# Antibody mutations at the YopE regulator interface

The target is the YopE regulator from Yersinia enterocolitica serotype O:8 / biotype 1B.

Target sequence: MYSFEQAITQLFQQLSLSIPDTIEPVIGVKVGEFACHITEHPVGQILMFTLPSLDNNNEKETLLSHNIFSQDILKPILSWDEVGGHPVLWNRQPLNNLDNNSLYTQLEMLVQGAERLQTSSLISPPRSFS

Starting antibody Fv, numbered sequentially along each chain: VH: QVQLQESGPGLVKPSETLSLTCTVSGFSVGAYNGHWVRQAPGKGLEWLGVIRDDGSTYYNTPFTSRLTISVDTSKNQFSLKLSSVTAADTAVYYCARELLAALSHWGQGTLVTVSS VL: EIVLTQSPDFQSVTPKEKVTITCRASQSVGIHLHWYQQKPDQSPKLLIKHIDSLQSGIPSRFSGSGSGTDFTLTINSLEAEDAATYYCQQNDSDPLTFGQGTKLEIK

The two are predicted to dock like this:
């Protein structure tokens, strides 16, 4: 139903942001503390990502627990970008199933995920679970 | 988790300054727009103003001469000062955080009574 | 300043019935219309943002619709915990404004 440009336009209206004359292939949106990026990748899918600030004391097992399967397909995934040498938090959904609120919801989920990773109040599973 | 909590004196004398602090956790106060809203007993919600993530403020018209909203990033707080109060300023005062253009998180509210 | 007028001011409703609350803006607010629920002695809680986007954790019996100046909050099959005051709010232009509120009670 929506083109990428139409979906971005709807999102910017919801955020009360000025709509640029030209929609670039990668759109940057600052949400609170987070620089978020939105792009169509691969073709036919909307990828959103941000570079999270991680708790300095988290072990890899604790970080991997954030990726446990979820009923919410927009729950962000935490990955390591080996080329860039940094963590990346991201989610993705098909372009062809978007409604008026799809990108807003995707961005909201991304930001909420990033907030959970940066605060020391996030609860990590005890090691006794594994 | 994201939380906001109002604090300040519950009783203020007429003509004095009402001063409230919103202490936040789970986010950096200066990175989001922060709002103050009040509700007189038995009445509806009245928006007072906002402090934006760029430090700019906007105050609702009746309050422009009396209201100051400020942020202290080192304490993770934003604050309200309302000068020259009268009994008409008796209300529950709420702070709220804007996320993605909506007031998604609110404090529990604090009652301020203006009385001699 | 944009004035939001809600209707009705008060409604007493039987459980399981459909409830409709309206909000009329004095000028177009585009998509910048939001709904809040306030239960007795509690702070307001965001229900719906941008006319029809349901906030996380809000039951699907709540829905929003409308455009421009005329907006509706619908509660399909009312439950006892839905007894509250409901407010619409716009942020299309400063100052932000709220409707006067609609109080729902359960018969």
């Amino acid at each position: 139903m929506y083109s990428f440009e139409q979906a971005i336009t709807q999102l910017f209206q919801q955020l009360s942001l000025s709509i640029p004359d030209t929609i670039e292939p990668v759109i940057g949106v600052k949400v609170g503390e987070f620089a978020c990026h939105i792009t169509e990748h691969p073709v036919g899918q909307i990828l959103m990502f941000t570079l999270p600030s991680l708790d300095n004391n988290n072990e890899k097992e604790t970080l991997l627990s954030h990726n446990i399967f979820s009923q919410d397909i927009l729950k962000p995934i935490l990955s390591w970008d080996e080329v860039g040498g940094h963590p990346v938090l991201w989610n993705r959904q098909p372009l062809n199933n978007l409604d008026n609120n799809s990108l807003y919801t995707q961005l909201e989920m991304l930001v909420q995920g990033a907030e959970r990773l940066q605060t020391s109040s996030l609860i990590s599973p005890p090691r006794s679970f594994s | 988790q994201v939380q906001l909590q109002e604090s300040g004196p519950g009783l203020v004398k007429p003509s004095e300054t009402l001063s409230l602090t919103c202490t936040v956790s789970g986010f950096s106060v200066g990175a989001y727009n922060g709002h103050w809203v009040r509700q007189a007993p038995g009445k509806g919600l009245e928006w007072l103003g906002v402090i934006r993530d760029d430090g700019s403020t906007y105050y609702n018209t009746p309050f422009t001469s009396r209201l100051t909203i400020s942020v202290d990033t080192s304490k993770n707080q934003f604050s309200l000062k309302l000068s020259s109060v009268t009994a008409a300023d008796t209300a529950v005062y709420y702070c709220a955080r804007e996320l993605l253009a909506a007031l998604s998180h609110w404090g529990q509210g604090t009652l301020v009574t203006v009385s001699s | 300043e944009i004035v939001l007028t809600q209707s009705p001011d008060f409604q007493s409703v039987t459980p399981k019935e459909k409830v409709t609350i309206t909000c009329r803006a004095s000028q177009s607010v585009g998509i910048h219309l939001h709904w809040y629920q306030q239960k007795p002695d509690q702070s307001p809680k965001l229900l719906i943002k941008h006319i029809d986007s349901l906030q996380s954790g809000i039951p699907s019996r709540f829905s929003g619709s409308g455009s421009g100046t005329d907006f509706t909050l619908t509660i399909n099959s009312l439950e006892a915990e839905d007894a509250a005051t409901y407010y619409c709010q716009q942020n299309d232009s400063d100052p932000l404004t709220f409707g006067q509120g609609t109080k729902l009670e359960i018969k």

All structures and outcomes here are computed predictions, untested by experiment.

## The CDR loops around target Glu33 and Gln14

Problem: What does heavy S28Y + light H32Y do to the starting design?

Solution: Predicted affinity decreases sharply, and the pair is dropped. In CDR-H1, heavy Ser28 hydrogen-bonds to target Glu33; in CDR-L1, light His32 hydrogen-bonds to the target's Gln13 backbone and rests against Gln14. With both tyrosines, the antibody cannot be placed reliably. Either ring may be too bulky.

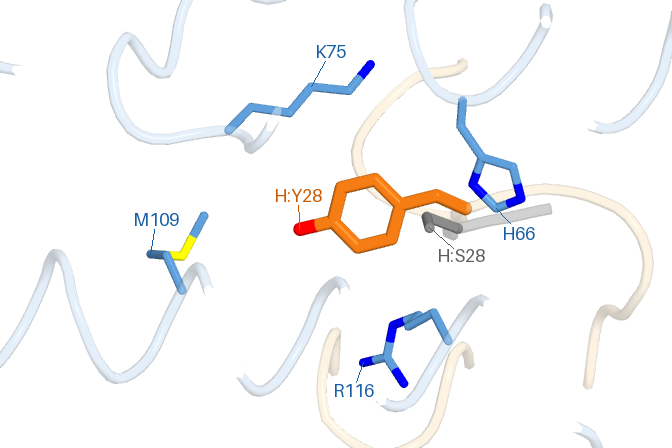
Heavy S28Y, with the earlier binder overlaid on this trial's pose, shows the old side chain in gray, the new in orange, and target His66, Lys75, Met109 and Arg116 in blue. Throughout, dashed lines are the polar contacts of just the one model drawn; a bond that most other predictions lack is treated as absent in the text.

Problem: How does heavy A31G + A101P fare?

Solution: It is predicted to be strongly deleterious and is discarded. Heavy Ala31 lies against target Gly32 and Glu33, while heavy Ala101, in CDR-H3, grazes target Gln14 and Leu15. The mutant yields no trustworthy complex. Glycine loosens a backbone and proline restricts it, so either loop might change shape.

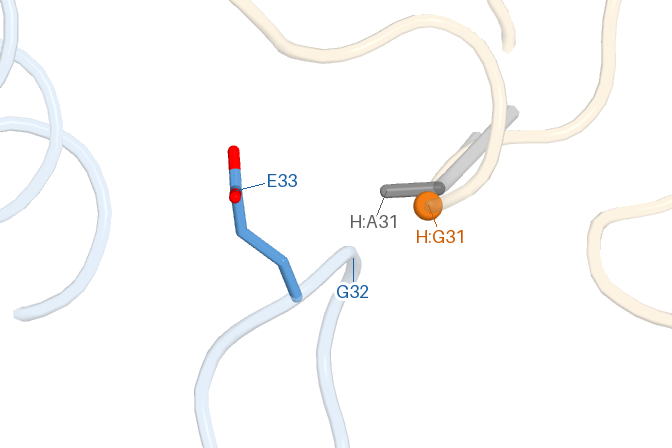
Heavy A31G is shown beside target Gly32 and Glu33.

Problem: What follows from heavy Y32Q + light H50L?

Solution: The pair is predicted to weaken binding, so the starting design stays. Heavy Gln32 preserves the tyrosine's packing against target Gly32 and hydrogen bond to Glu115. In CDR-L2, light Leu50 still meets target Gln14 and Tyr104 but lacks histidine's hydrogen bond to the Gln14 backbone. That loss may contribute, though other contacts shift and neither mutation is isolated.

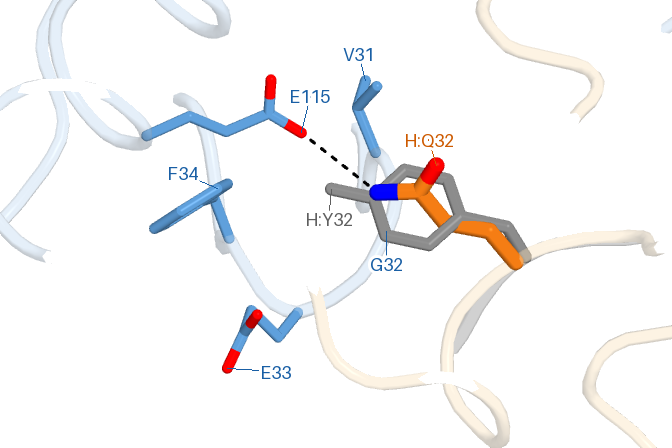
Heavy Y32Q appears with target Val31, Gly32 and Glu115.

Problem: What is the effect of heavy Y32L?

Solution: Predicted affinity decreases greatly, and tyrosine stays. Leucine's side chain cannot hydrogen-bond to target Glu115 as tyrosine and glutamine do. This suggests a need for a polar group, although the modelled complex is too uncertain to supply contacts.

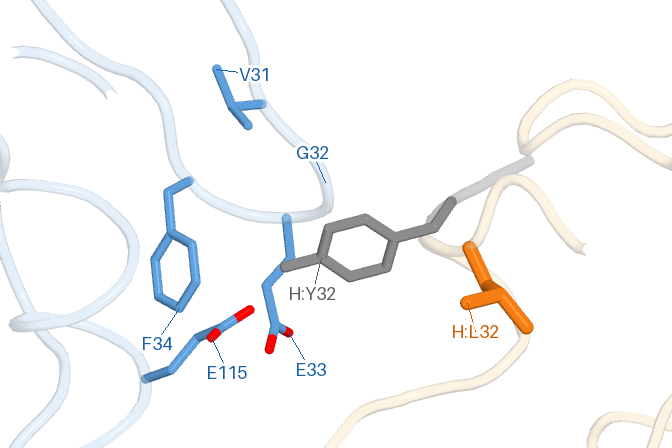
Heavy Y32L is drawn near target Gly32, Phe34 and Glu115.

## CDR-L2 and CDR-H3 against the target helices

Problem: How does light S53F + Q55N affect the design?

Solution: It is predicted to be beneficial, giving the best design so far. Light Ser53 touches target Asn101, whereas phenylalanine also reaches target Tyr104. Light position 55 only skims target Glu108 before and after. The added aromatic packing plausibly outweighs lost hydrogen bonds, including one from light Asp52 to target Asn101.

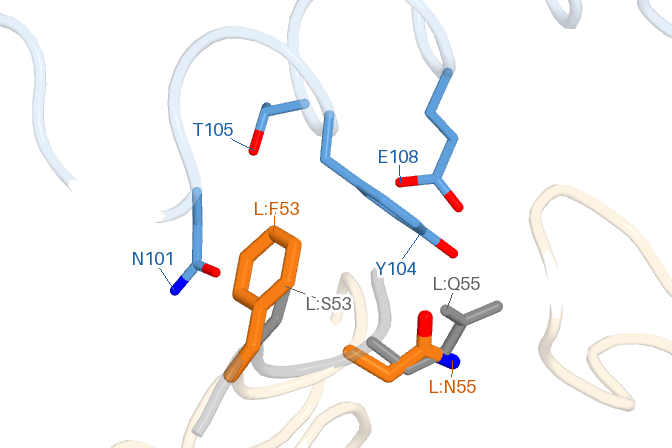
Light S53F + Q55N is shown with target Asn101, Tyr104 and Glu108.

Problem: What happens with heavy L99F?

Solution: Predicted affinity increases, and the mutation is carried forward. Leucine at this CDR-H3 position only brushes the target, while phenylalanine settles against the target helix at Glu108, Val111 and Gln112. The larger ring probably fills space that leucine leaves open. Heavy Ala101 also gains packing against target Leu15.

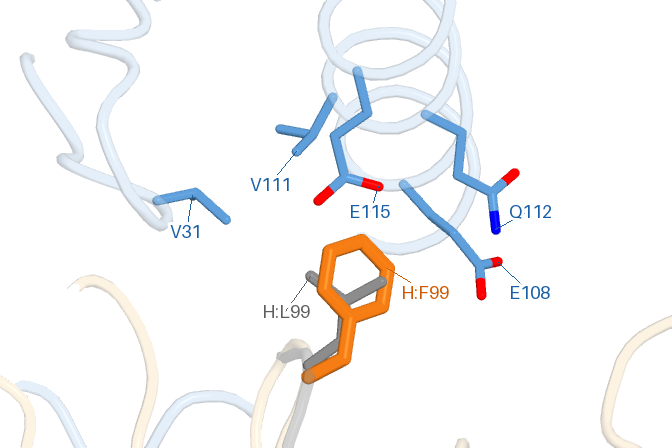
Heavy L99F faces target Glu108, Val111 and Gln112.

Problem: What does heavy A101H change?

Solution: It is predicted to be roughly neutral, so alanine stays. Histidine keeps the contact with target Leu15 and adds Ser16, and light His32 gains contacts nearby. The extra contacts bring no evident advantage.

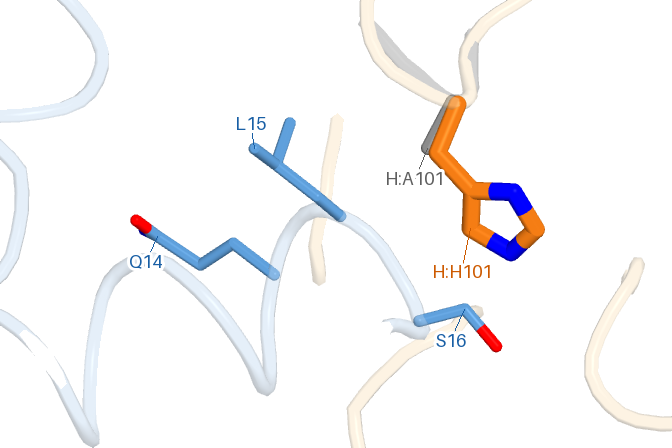
Heavy A101H sits beside target Gln14, Leu15 and Ser16.

## CDR-H1 with CDR-L1 and CDR-H3

Problem: How does heavy A31Y + light I31T compare with the best design so far?

Solution: It is predicted to weaken binding severely and is set aside. Heavy Tyr31 contacts target Gly32 and Glu33, as alanine does. Light Ile31 lies against target Gln13 and Gln14, but the smaller threonine scarcely reaches Gln14, and light His50 loses its hydrogen bond there. Looser packing or a poorly accommodated tyrosine could be responsible, despite new contacts from light His32.

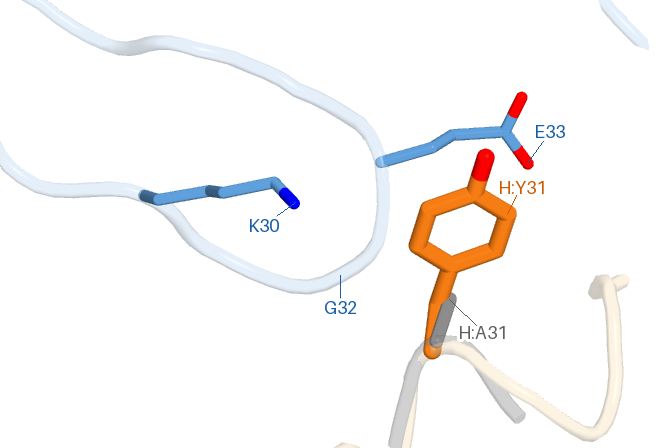
Heavy A31Y appears with target Lys30, Gly32 and Glu33.

Problem: What comes of heavy S28R + F99L?

Solution: This pair is predicted to be deleterious and is not kept. Heavy Arg28 touches target Glu33 and Ile123 without serine's hydrogen bond, and the heavy framework picks up contacts with the target's tail. Heavy Leu99 gives up close packing against target Glu108, Val111 and Gln112, the likelier cause given the L99F trial.

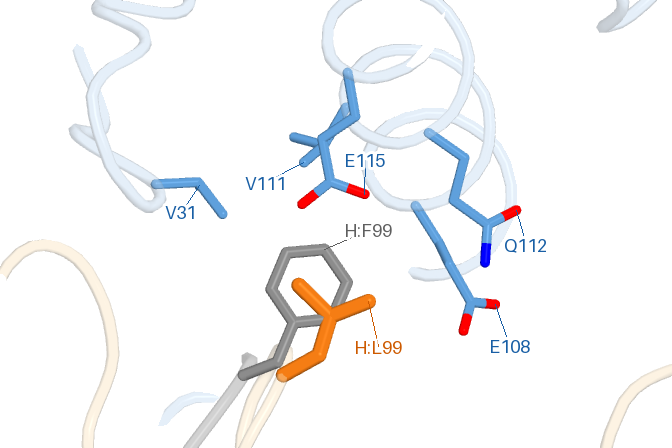
Heavy F99L is drawn with target Glu108, Val111 and Gln112.

Problem: What does heavy A31G + A101P do in the best design so far?

Solution: Predicted affinity decreases slightly, and both alanines stay. Heavy Gly31 retains little contact with target Gly32 and Glu33, while heavy Pro101 still meets target Leu15. Heavy Ser28, Tyr32 and Leu100 also lose contacts. The same pair is far costlier in the starting design, so the mutations adopted since may cushion it.

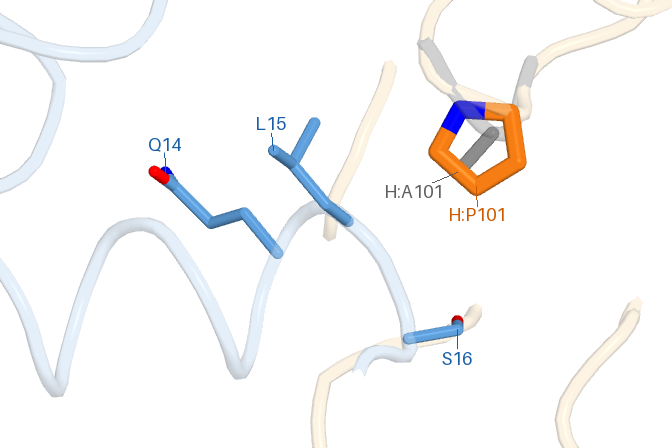
Heavy A101P is shown near target Gln14, Leu15 and Ser16.

## Around target Tyr104 and across to Glu33

Problem: What is the result of light F53D + N55H?

Solution: Predicted affinity is about unchanged, and the pair is not adopted. Light Asp53 keeps contact with target Asn101 but not Tyr104, and light His55, like asparagine, hardly reaches target Glu108. Light Lys49 loses its salt bridge to target Glu108, while light Asp52 regains its hydrogen bond to target Asn101. These contacts do not readily explain the tie.

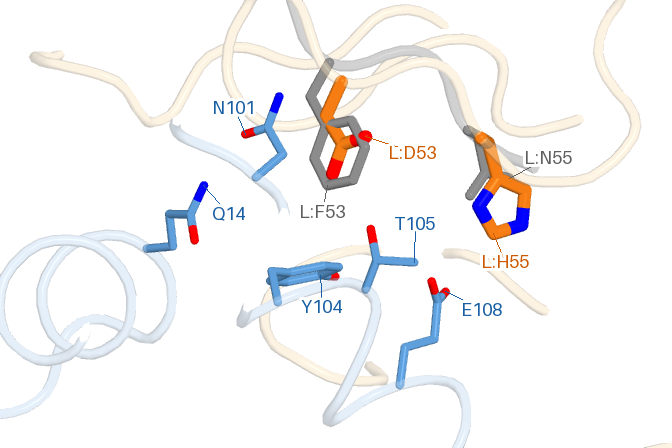
Light F53D + N55H appears with target Asn101, Tyr104 and Glu108.

Problem: How does the design respond to heavy L100W + A101L?

Solution: The mutations are predicted to be highly deleterious and are dropped. Heavy Leu100 nestles among target Leu15, Val31, Tyr104, Leu107 and Glu108, with a backbone hydrogen bond to Tyr104. Enlarging it and its neighbour leaves no dependable binding arrangement. Since heavy position 101 tolerates histidine, tryptophan overfilling this largely hydrophobic pocket is a reasonable but unproven explanation.

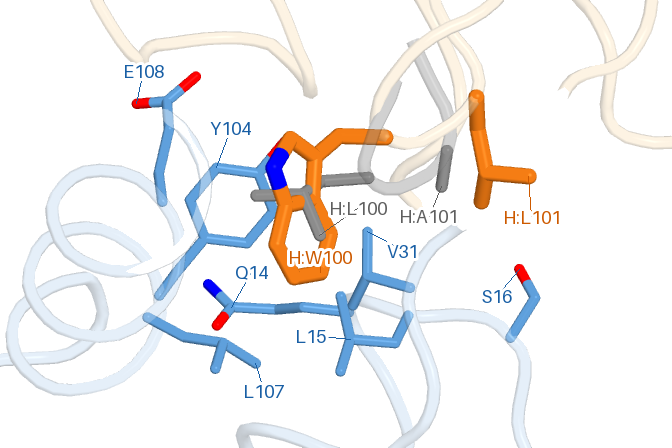
Heavy L100W + A101L is drawn with target Leu15, Val31, Tyr104 and Leu107.

Problem: What does light F53S do?

Solution: It is predicted to weaken binding, so phenylalanine stays. Serine touches target Asn101 but loses Tyr104, even as light Asp52 recovers its hydrogen bond. This trial isolates phenylalanine's advantage over serine. Ring packing may explain it, although the aspartate variant, with its accompanying mutation, manages without that contact.

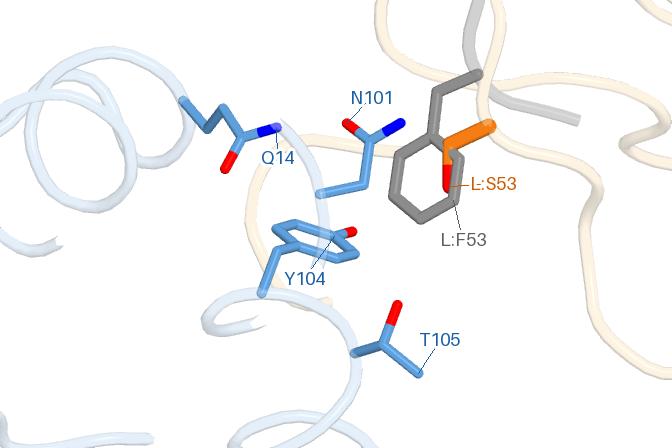
Light F53S sits near target Asn101, Tyr104 and Thr105.

Problem: Where does heavy S28R + light F53N rank?

Solution: Predicted affinity increases slightly, and both mutations are kept. Heavy Arg28 replaces serine's hydrogen bond to target Glu33 with a salt bridge, absent in the earlier arginine trial. Light Asn53 contacts target Asn101 but not Tyr104, and light Asp52 again hydrogen-bonds to target Asn101. These polar gains may offset the lost ring, but neither mutation can be credited alone.

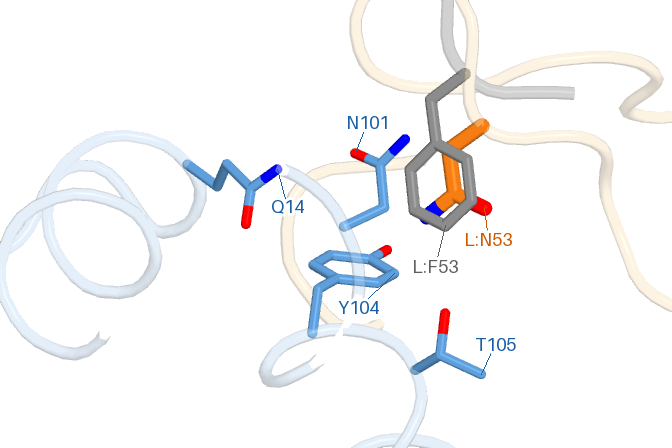
Light F53N is shown with target Asn101, Tyr104 and Thr105.

## The whole interface

The best design overall carries heavy S28R + L99F and light S53N + Q55N, and is predicted to bind far more strongly than the start.

Its sequence: VH: QVQLQESGPGLVKPSETLSLTCTVSGFRVGAYNGHWVRQAPGKGLEWLGVIRDDGSTYYNTPFTSRLTISVDTSKNQFSLKLSSVTAADTAVYYCAREFLAALSHWGQGTLVTVSS VL: EIVLTQSPDFQSVTPKEKVTITCRASQSVGIHLHWYQQKPDQSPKLLIKHIDNLNSGIPSRFSGSGSGTDFTLTINSLEAEDAATYYCQQNDSDPLTFGQGTKLEIK

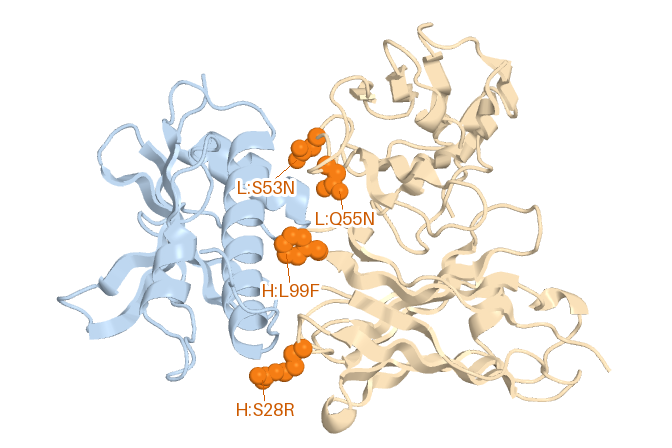
The whole complex shows the target in pale blue, the binder in pale orange, and side chains that differ from the start as orange spheres.

The predictions favor a hydrophobic CDR-H3 centre, with heavy Leu100 between target Leu15, Val31 and Tyr104, and an aromatic ring at heavy 99 against target Val111. Around it, they favor polar partners for the target's glutamates: heavy Tyr32 and Arg97 for Glu115, light Lys49 for Glu108, and arginine or serine at heavy 28 for Glu33.

Light Ile31, His32 and His50 cover target Gln14 in the preferred model. At light 53, phenylalanine ranks above serine, while asparagine and aspartate are accommodated in combination with other mutations.

The predictions disfavor leucine at heavy 32 or 99. On the less certain evidence of paired mutations, they also argue against enlarging heavy 100 and 101 together, combining glycine at heavy 31 with proline at heavy 101, and placing tyrosine at heavy 28, heavy 31 or light 32.